Student: The target is a Flavobacterium thioredoxin: MTKAEIDNYSSILLLISTERCSVCVALDQRLKPWIQEKFPNLEYRKIKLEDFPILRGDLMVFSAPVILLFQNGREVFRKAGVFSLEQTFEEINRSMMG

The starting nanobody, numbered sequentially, is: DVQLVESGGGVVQPGGSLRLSCVASGYISSLVWAGWYRQAPGKEREKVAHIYGNGLIYYADSAKGRFTISRDESKNTVYLQMNSLRPEDTAAYYCRAYFYGSSYSYWGQGTLVTVSS

Modelled complex:
């Protein structure tokens, strides 16, 4: 996946992971079904940074986990470090409401 | 609870146009998204178009360039303008919407669109 491909989505949610991120696996297991239920048209991708080294600079992401929401090629929010998944769900909702 | 009621379906010739409406009533909070789905006989229900409360829009490939989704906030109504209709657009069309704070998204009962000569 490239930055240009990310920019082509009207909305896309990224979970940035790495090879040895057990927290990323746990987040994916909660995010994926929630998105399928609540936001069936929100593209969701789990991105392993080792597979896409150019994205590290393009997205300014240097560790995992990070959650990013893009709308029409613009970053709307990011969650990095220690964050609440419940707050993340709320931010996704608010970002889609306007 | 919320109720969604579709209207505007009917029989039309190939190349024709129809405008579908979906009116929401009941205990309505802020819209997160609304959209249109369709189901042709013997097929699974498929996405057609979605509009988010912030104005972002999604179209399925089959709808791009021919269909337009829009909303009128003052009437709690979402529209699907369908142009250049083809026989393969024949389906039941369903409105779906998700409102802030709701436990579920809501479905309408559907409106039938038939495209035939």
């Amino acid at each position: 996946m490239t930055k240009a491909e990310i920019d082509n989505y009207s909305s896309i949610l990224l979970l940035i992971s790495t090879e040895r991120c057990s927290v990323c696996v746990a987040l994916d297991q909660r995010l994926k079904p929630w998105i399928q239920e609540k936001f069936p048209n929100l593209e969701y991708r789990k991105i392993k940074l080792e597979d896409f080294p150019i994205l590290r600079g393009d997205l300014m992401v240097f560790s995992a986990p990070v959650i990013l929401l893009f709308q029409n090629g613009r970053e709307v929010f990011r969650k990095a470090g220690v964050f609440s998944l419940e707050q993340t769900f709320e931010e996704i909702n608010r970002s889609m409401m306007g | 609870d919320v109720q969604l009621v579709e209207s505007g379906g009917g029989v039309v010739q190939p190349g024709g146009s129809l405008r579908l409406s979906c009116v929401a009533s009941g205990y309505i909070s802020s819209l997160v998204w609304a959209g249109w789905y369709r189901q042709a006989p013997g097929k699974e229900r498929e996405k057609v178009a979605h509009i988010y409360g912030n104005g972002l829009i999604y179209y399925a490939d089959s709808a791009k360039g021919r269909f337009t989704i829009s909303r009128d906030e003052s009437k709690n109504t979402v529209y699907l303008q369908m142009n250049s209709l083809r026989p393969e657009d024949t389906a039941a069309y369903y409105c779906r919407a998700y409102f802030y704070g709701s436990s579920y998204s809501y479905w309408g009962q559907g409106t039938l669109v038939t495209v035939s000569s």

Where do they meet?

Tutor: On the target's helical stretches around Lys38 and Glu90 to Met97, and the loop from Phe39 to Asn41. Every structure and binding effect here is computed, not measured.

Student: Binder Tyr58 rests on target Asn41; Tyr100 hydrogen-bonds to target Glu90 and contacts Asn93 and Met97. What would you expect from proline in place of Tyr58 with phenylalanine in place of Tyr100?

Tutor: Probably weaker binding, with no reliable pose. Either losing Tyr100's hydroxyl or putting proline in a strand could be responsible.

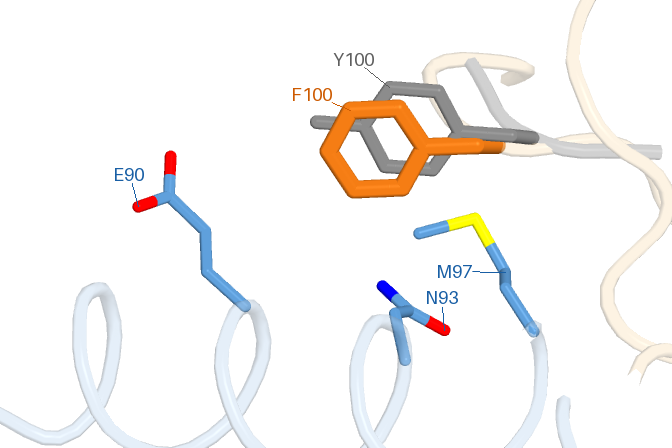
Phenylalanine in place of Tyr100 near target Glu90, Asn93 and Met97, with the old side chain gray, the new orange and the target blue. Each close-up shows one of several predicted models, with close polar atoms joined by dashes; the text goes by what most predictions agree on, which may be fewer bonds.

Student: Binder Tyr52 lies against target Met96. Is asparagine in place of Tyr52, with serine in place of Tyr100, an improvement?

Tutor: No, a large predicted regression. Both small polar replacements presumably leave methionines uncovered.

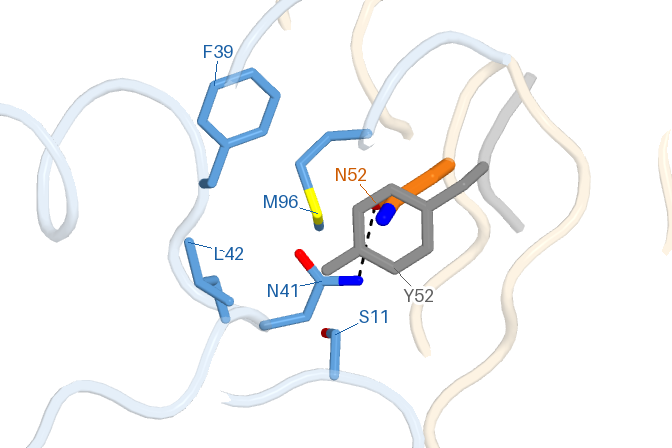
Asparagine in place of Tyr52, with target Phe39, Asn41 and Met96.

Student: Binder Arg96 only grazes target Glu37 and Pro40. Summarise the effect of methionine in place of Arg96.

Tutor: Reduced predicted binding. Such light contact explains little, though the positive charge may complement Glu37.

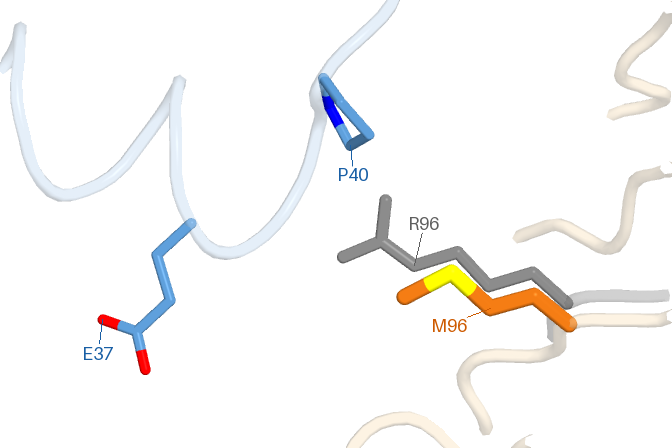
Methionine in place of Arg96, with target Glu37 and Pro40.

Student: Binder Leu56 leans on target Gln71. What does asparagine in place of Leu56 do to the complex?

Tutor: It weakens it in the model, perhaps by giving up nonpolar contact in this setting.

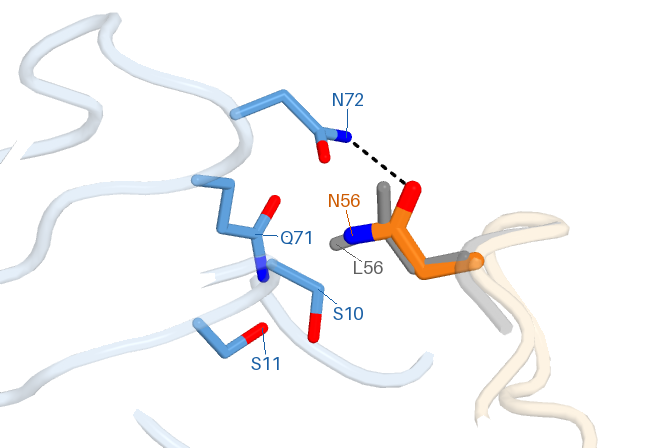
Asparagine in place of Leu56, with target Ser10, Gln71 and Asn72.

Student: Binder Gly53 and Asn54 hydrogen-bond to the target backbone around Met96, Tyr98 contacts target Lys38 and Phe39, and Ser103's backbone bonds to Lys38. What about serine in place of Gly53, aspartate in place of Asn54, tryptophan in place of Tyr98 and isoleucine in place of Ser103?

Tutor: Binding is expected to weaken. Disturbed backbone pairing is plausible, but no mutation is isolated.

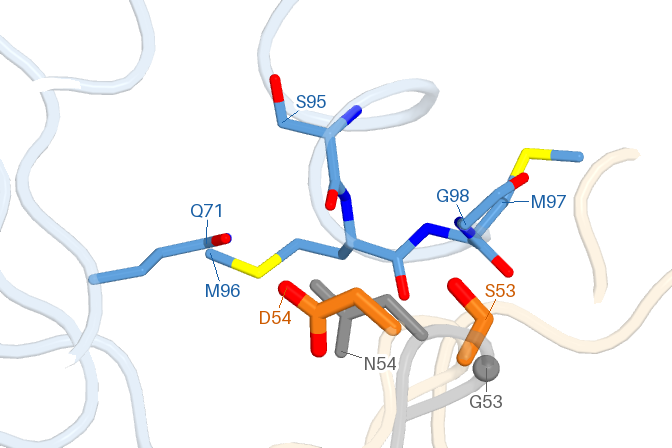
Aspartate in place of Asn54 and serine in place of Gly53, overlaid on the earlier pose near target Ser95, Met96 and Met97.

Student: Returning to the tyrosines at target Met96 and Glu90, does phenylalanine in place of Tyr52, with aspartate in place of Tyr100, improve things?

Tutor: No, predicted binding falls sharply. Aspartate removes a ring and may repel Glu90, although Tyr52's hydroxyl could matter too.

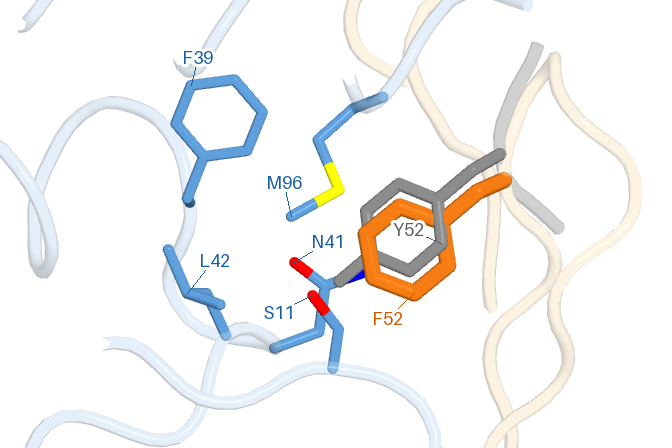
Phenylalanine in place of Tyr52, with target Phe39, Asn41 and Met96.

Student: Binder Leu31 brushes target Met97. Summarise phenylalanine in place of Leu31, serine in place of Tyr52, and glycine in place of both Tyr98 and Ser103.

Tutor: Greatly reduced predicted binding, likely from stripping rings off target Met96 and Phe39 and loosening CDR3.

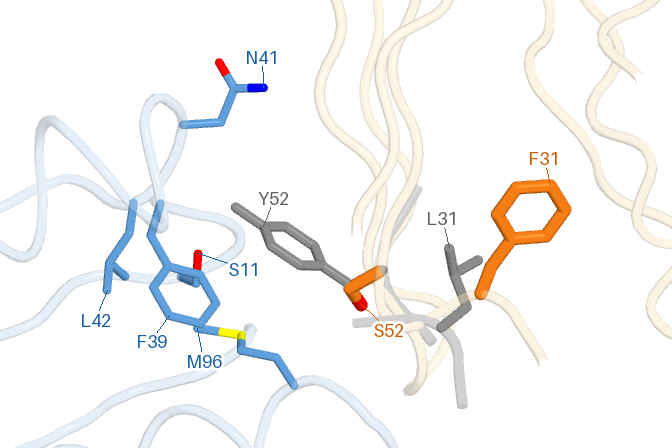
Serine in place of Tyr52 and phenylalanine in place of Leu31, overlaid on the earlier pose near target Phe39 and Met96.

Student: Binder Ser30 skims target Met97, His50 hydrogen-bonds to target Asn41, Leu56 meets target Gln71, and Ser105 has no steady partner. What do asparagine in place of both Ser30 and Leu56, leucine in place of His50 and threonine in place of Ser105 do?

Tutor: They strengthen the modelled complex, making this the best design so far. Asn30 settles against target Met97, Leu50 contacts Asn41 without the hydrogen bond, and Tyr98 gains a bond to target Asn93. Asn56 and Thr105 touch only lightly. Asn56 alone was unfavorable, so the other mutations probably offset it or change its surroundings.

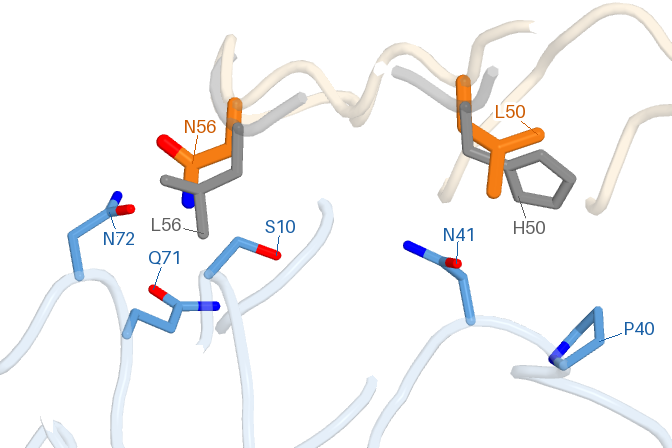
Asparagine in place of Leu56 and leucine in place of His50, with target Asn41, Gln71 and Asn72.

Student: On that design, what would you expect from serine in place of Tyr58, beside target Asn41, and tryptophan in place of Tyr98, which bonds to target Asn93?

Tutor: Probably much weaker binding. Serine offers less surface, and tryptophan lacks the hydroxyl that likely makes that bond.

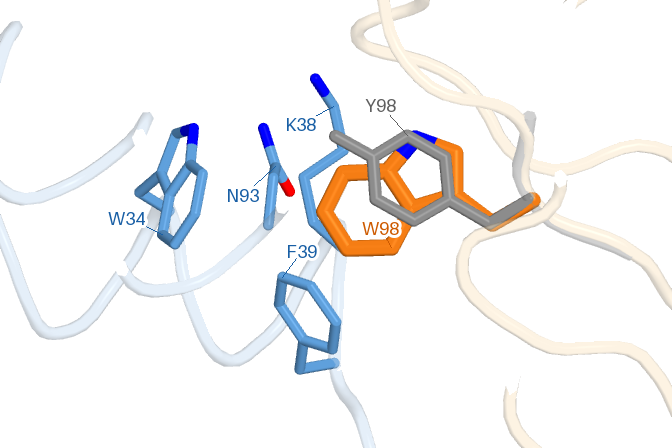
Tryptophan in place of Tyr98, overlaid on the earlier pose near target Lys38, Phe39 and Asn93.

Student: Binder Val32 contacts target Phe39 and Met97. Is it an improvement to put isoleucine in place of Val32, tyrosine in place of Asn56, aspartate in place of Arg96 and tryptophan in place of Tyr98?

Tutor: No, a large computed regression. Aspartate near target Glu37 and the bulkier tryptophan are suspects, but blame cannot be assigned.

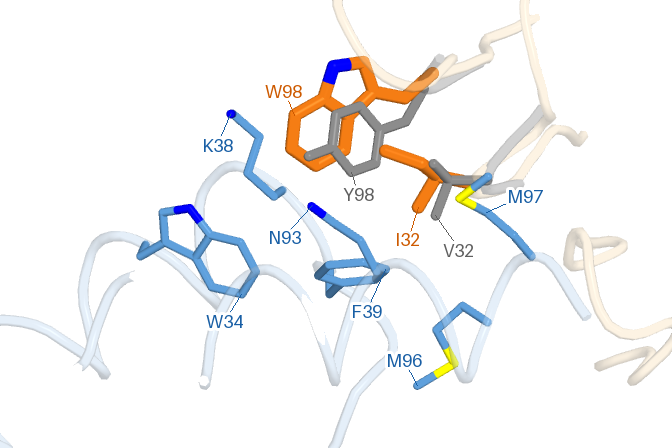
Tryptophan in place of Tyr98 and isoleucine in place of Val32, overlaid on the earlier pose near target Phe39, Asn93 and Met97.

Student: Binder Ser102's backbone bonds to target Lys38, as Gly53's does to target Met96. Summarise valine in place of both Leu31 and Gly53, leucine in place of Tyr58 and arginine in place of Ser102.

Tutor: Much lower predicted binding. Valine may crowd the backbone pairing, and arginine may repel Lys38.

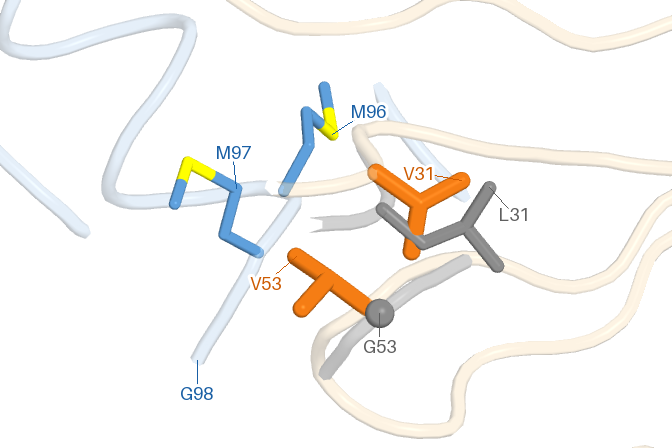
Valine in place of Gly53 and Leu31, overlaid on the earlier pose near target Met96 and Met97.

Student: Binder Leu50 sits on target Asn41, and Arg96 near target Glu37. What do serine in place of Leu50 and leucine in place of Arg96 do?

Tutor: They greatly weaken the modelled complex, possibly by leaving a gap and removing a useful charge.

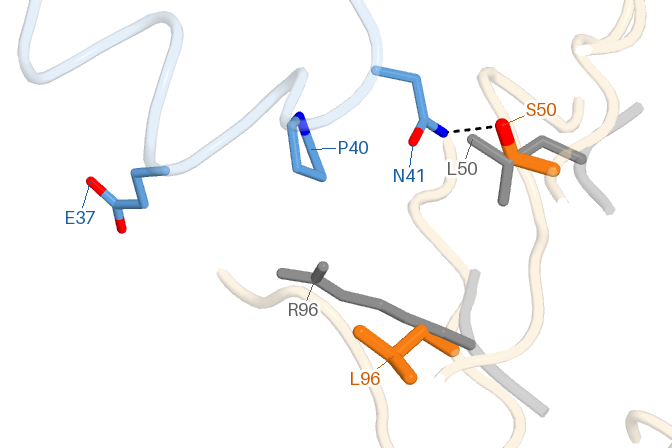
Serine in place of Leu50 and leucine in place of Arg96, with target Glu37, Pro40 and Asn41.

Student: What would you expect from just isoleucine in place of Val32, against target Phe39 and Met97?

Tutor: Probably stronger binding; it becomes the best design so far. Ile32 keeps target Phe39 and trades Met97 for Asn93, while Tyr100's contact with Asn93 and Ser102's bond to Lys38 lapse. The extra carbon may fill this space better, a benefit apparently masked by its earlier companions.

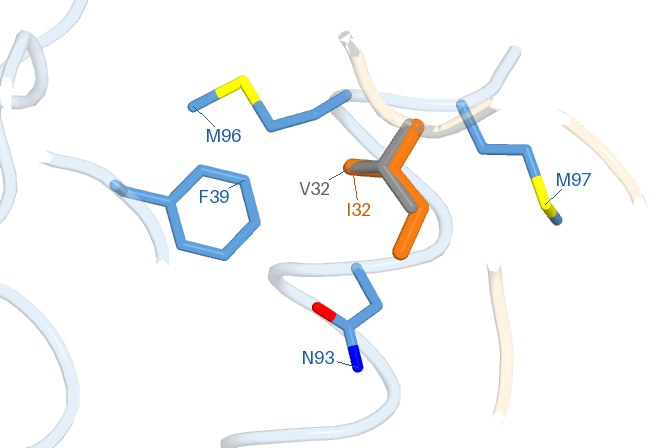
Isoleucine in place of Val32, with target Phe39, Asn93, Met96 and Met97.

Student: Does alanine in place of that Ile32, with glutamate in place of Tyr58 at target Asn41, improve it?

Tutor: No, a large predicted regression. Alanine probably leaves a hollow by target Phe39, and another ring is lost.

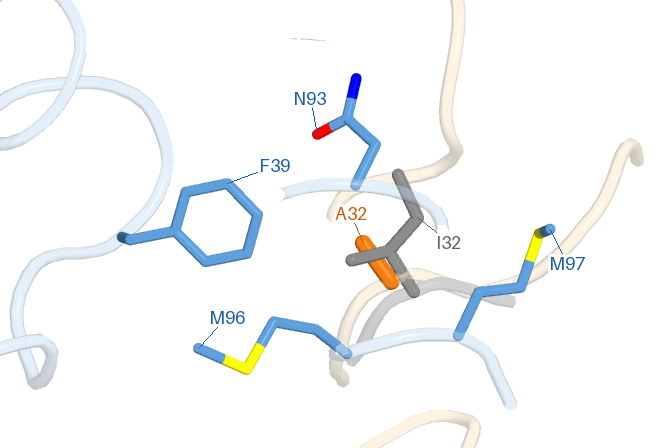
Alanine in place of Ile32, overlaid on the earlier pose near target Phe39 and Asn93.

Student: Binder Arg96 now hydrogen-bonds to the backbone of target Glu37. Summarise glycine in place of Tyr58 with phenylalanine in place of Arg96.

Tutor: Sharply reduced predicted binding. Phenylalanine cannot donate that bond, and glycine likely uncovers target Asn41.

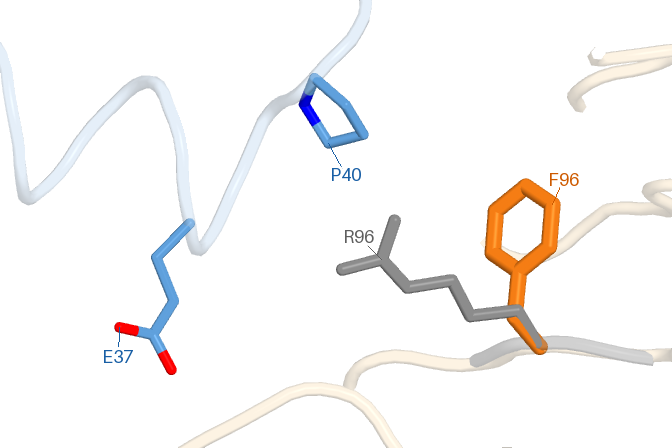
Phenylalanine in place of Arg96, overlaid on the earlier pose near target Glu37 and Pro40.

Student: Binder Tyr100 now bonds to target Arg94 as well as Glu90, and Tyr104 grazes target Lys38. What do aspartate in place of Tyr52, serine in place of Tyr100, threonine in place of Ser103 and arginine in place of Tyr104 do?

Tutor: They greatly weaken the computed complex, plausibly because the rings covering target Met96 and Met97 disappear together.

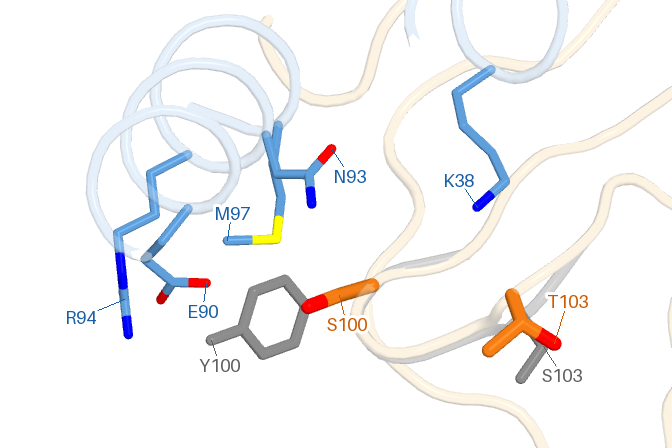
Serine in place of Tyr100 and threonine in place of Ser103, overlaid on the earlier pose near target Lys38, Glu90 and Arg94.

Student: What would you expect from tryptophan in place of Arg96, the partner of target Glu37?

Tutor: Probably far weaker binding. Together with the methionine result, this suggests that bulk cannot replace arginine's charge and hydrogen bonding.

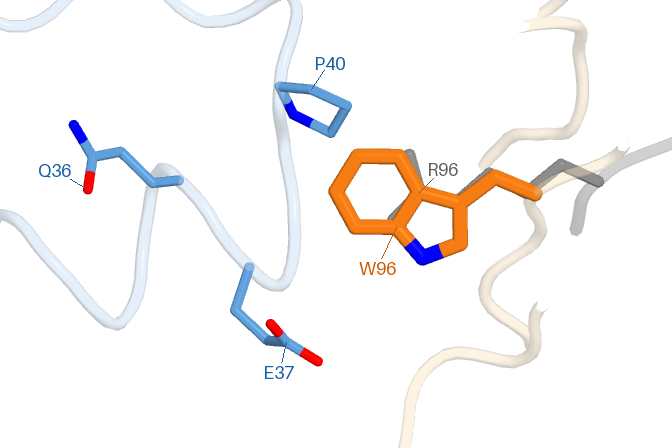
Tryptophan in place of Arg96, with target Gln36, Glu37 and Pro40.

Student: Binder Asn54 bonds to the backbone of target Ser95, Met96 and Met97, and Ser103 to target Lys38. Is phenylalanine in place of Asn54, with proline in place of Ser103, an improvement?

Tutor: Yes, a predicted improvement, and both are kept. Phe54 loses the Ser95 bond but retains the backbone pairing and lies against target Gln71 and Met96. Pro103 keeps the Lys38 bond, presumably through its carbonyl, and may stiffen the loop. Elsewhere, Ile32 reaches target Met96, Asn56 bonds to target Asn72, and Tyr100 regains Asn93. Neither mutation can take sole credit.

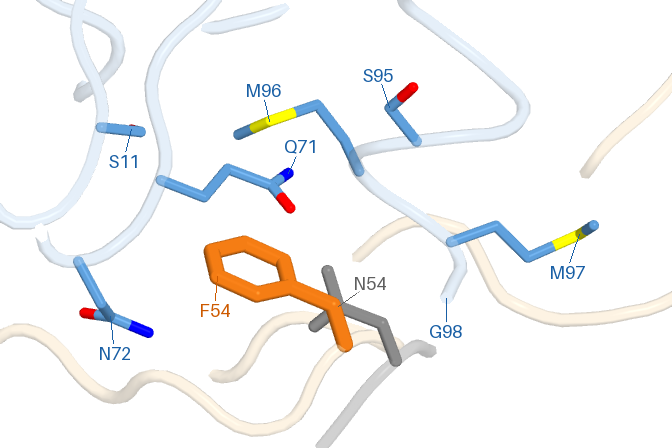
Phenylalanine in place of Asn54, with target Gln71, Ser95, Met96 and Met97.

Student: Which design is best overall?

Tutor: That one, predicted to bind far better than the start: DVQLVESGGGVVQPGGSLRLSCVASGYISNLIWAGWYRQAPGKEREKVALIYGFGNIYYADSAKGRFTISRDESKNTVYLQMNSLRPEDTAAYYCRAYFYGSPYTYWGQGTLVTVSS

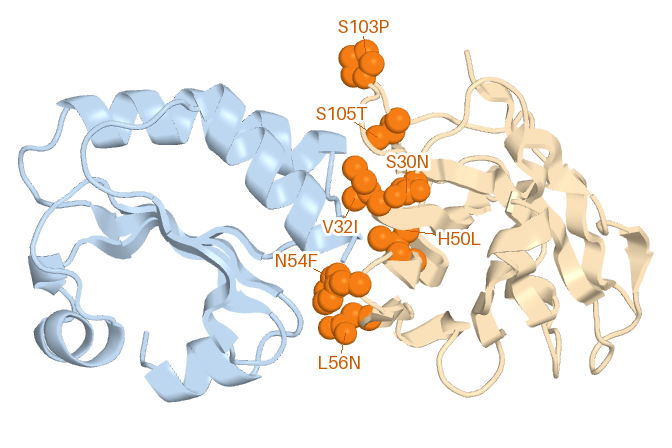
The final complex, with the target pale blue, the binder pale orange and mutated side chains as orange spheres.

Student: So what does this target want?

Tutor: The predictions favor nonpolar cover for target Phe39, Met96 and Met97, supplied by binder Ile32, Trp33, Tyr52 and Phe54, with Gly53 and Phe54 pairing backbone to backbone. They favor tyrosines at binder positions 98 and 100, which both pack and hydrogen-bond along the target helix bearing Glu90, Asn93 and Arg94. Binder Arg96 suits target Glu37, while Lys47, Leu50 and Tyr58 surround target Asn41.

Avoid replacing Arg96 with a nonpolar residue. Be wary of shrinking the interface tyrosines, enlarging Tyr98 or Gly53, or adding acids near the target's glutamates, though those warnings rest on combined mutations.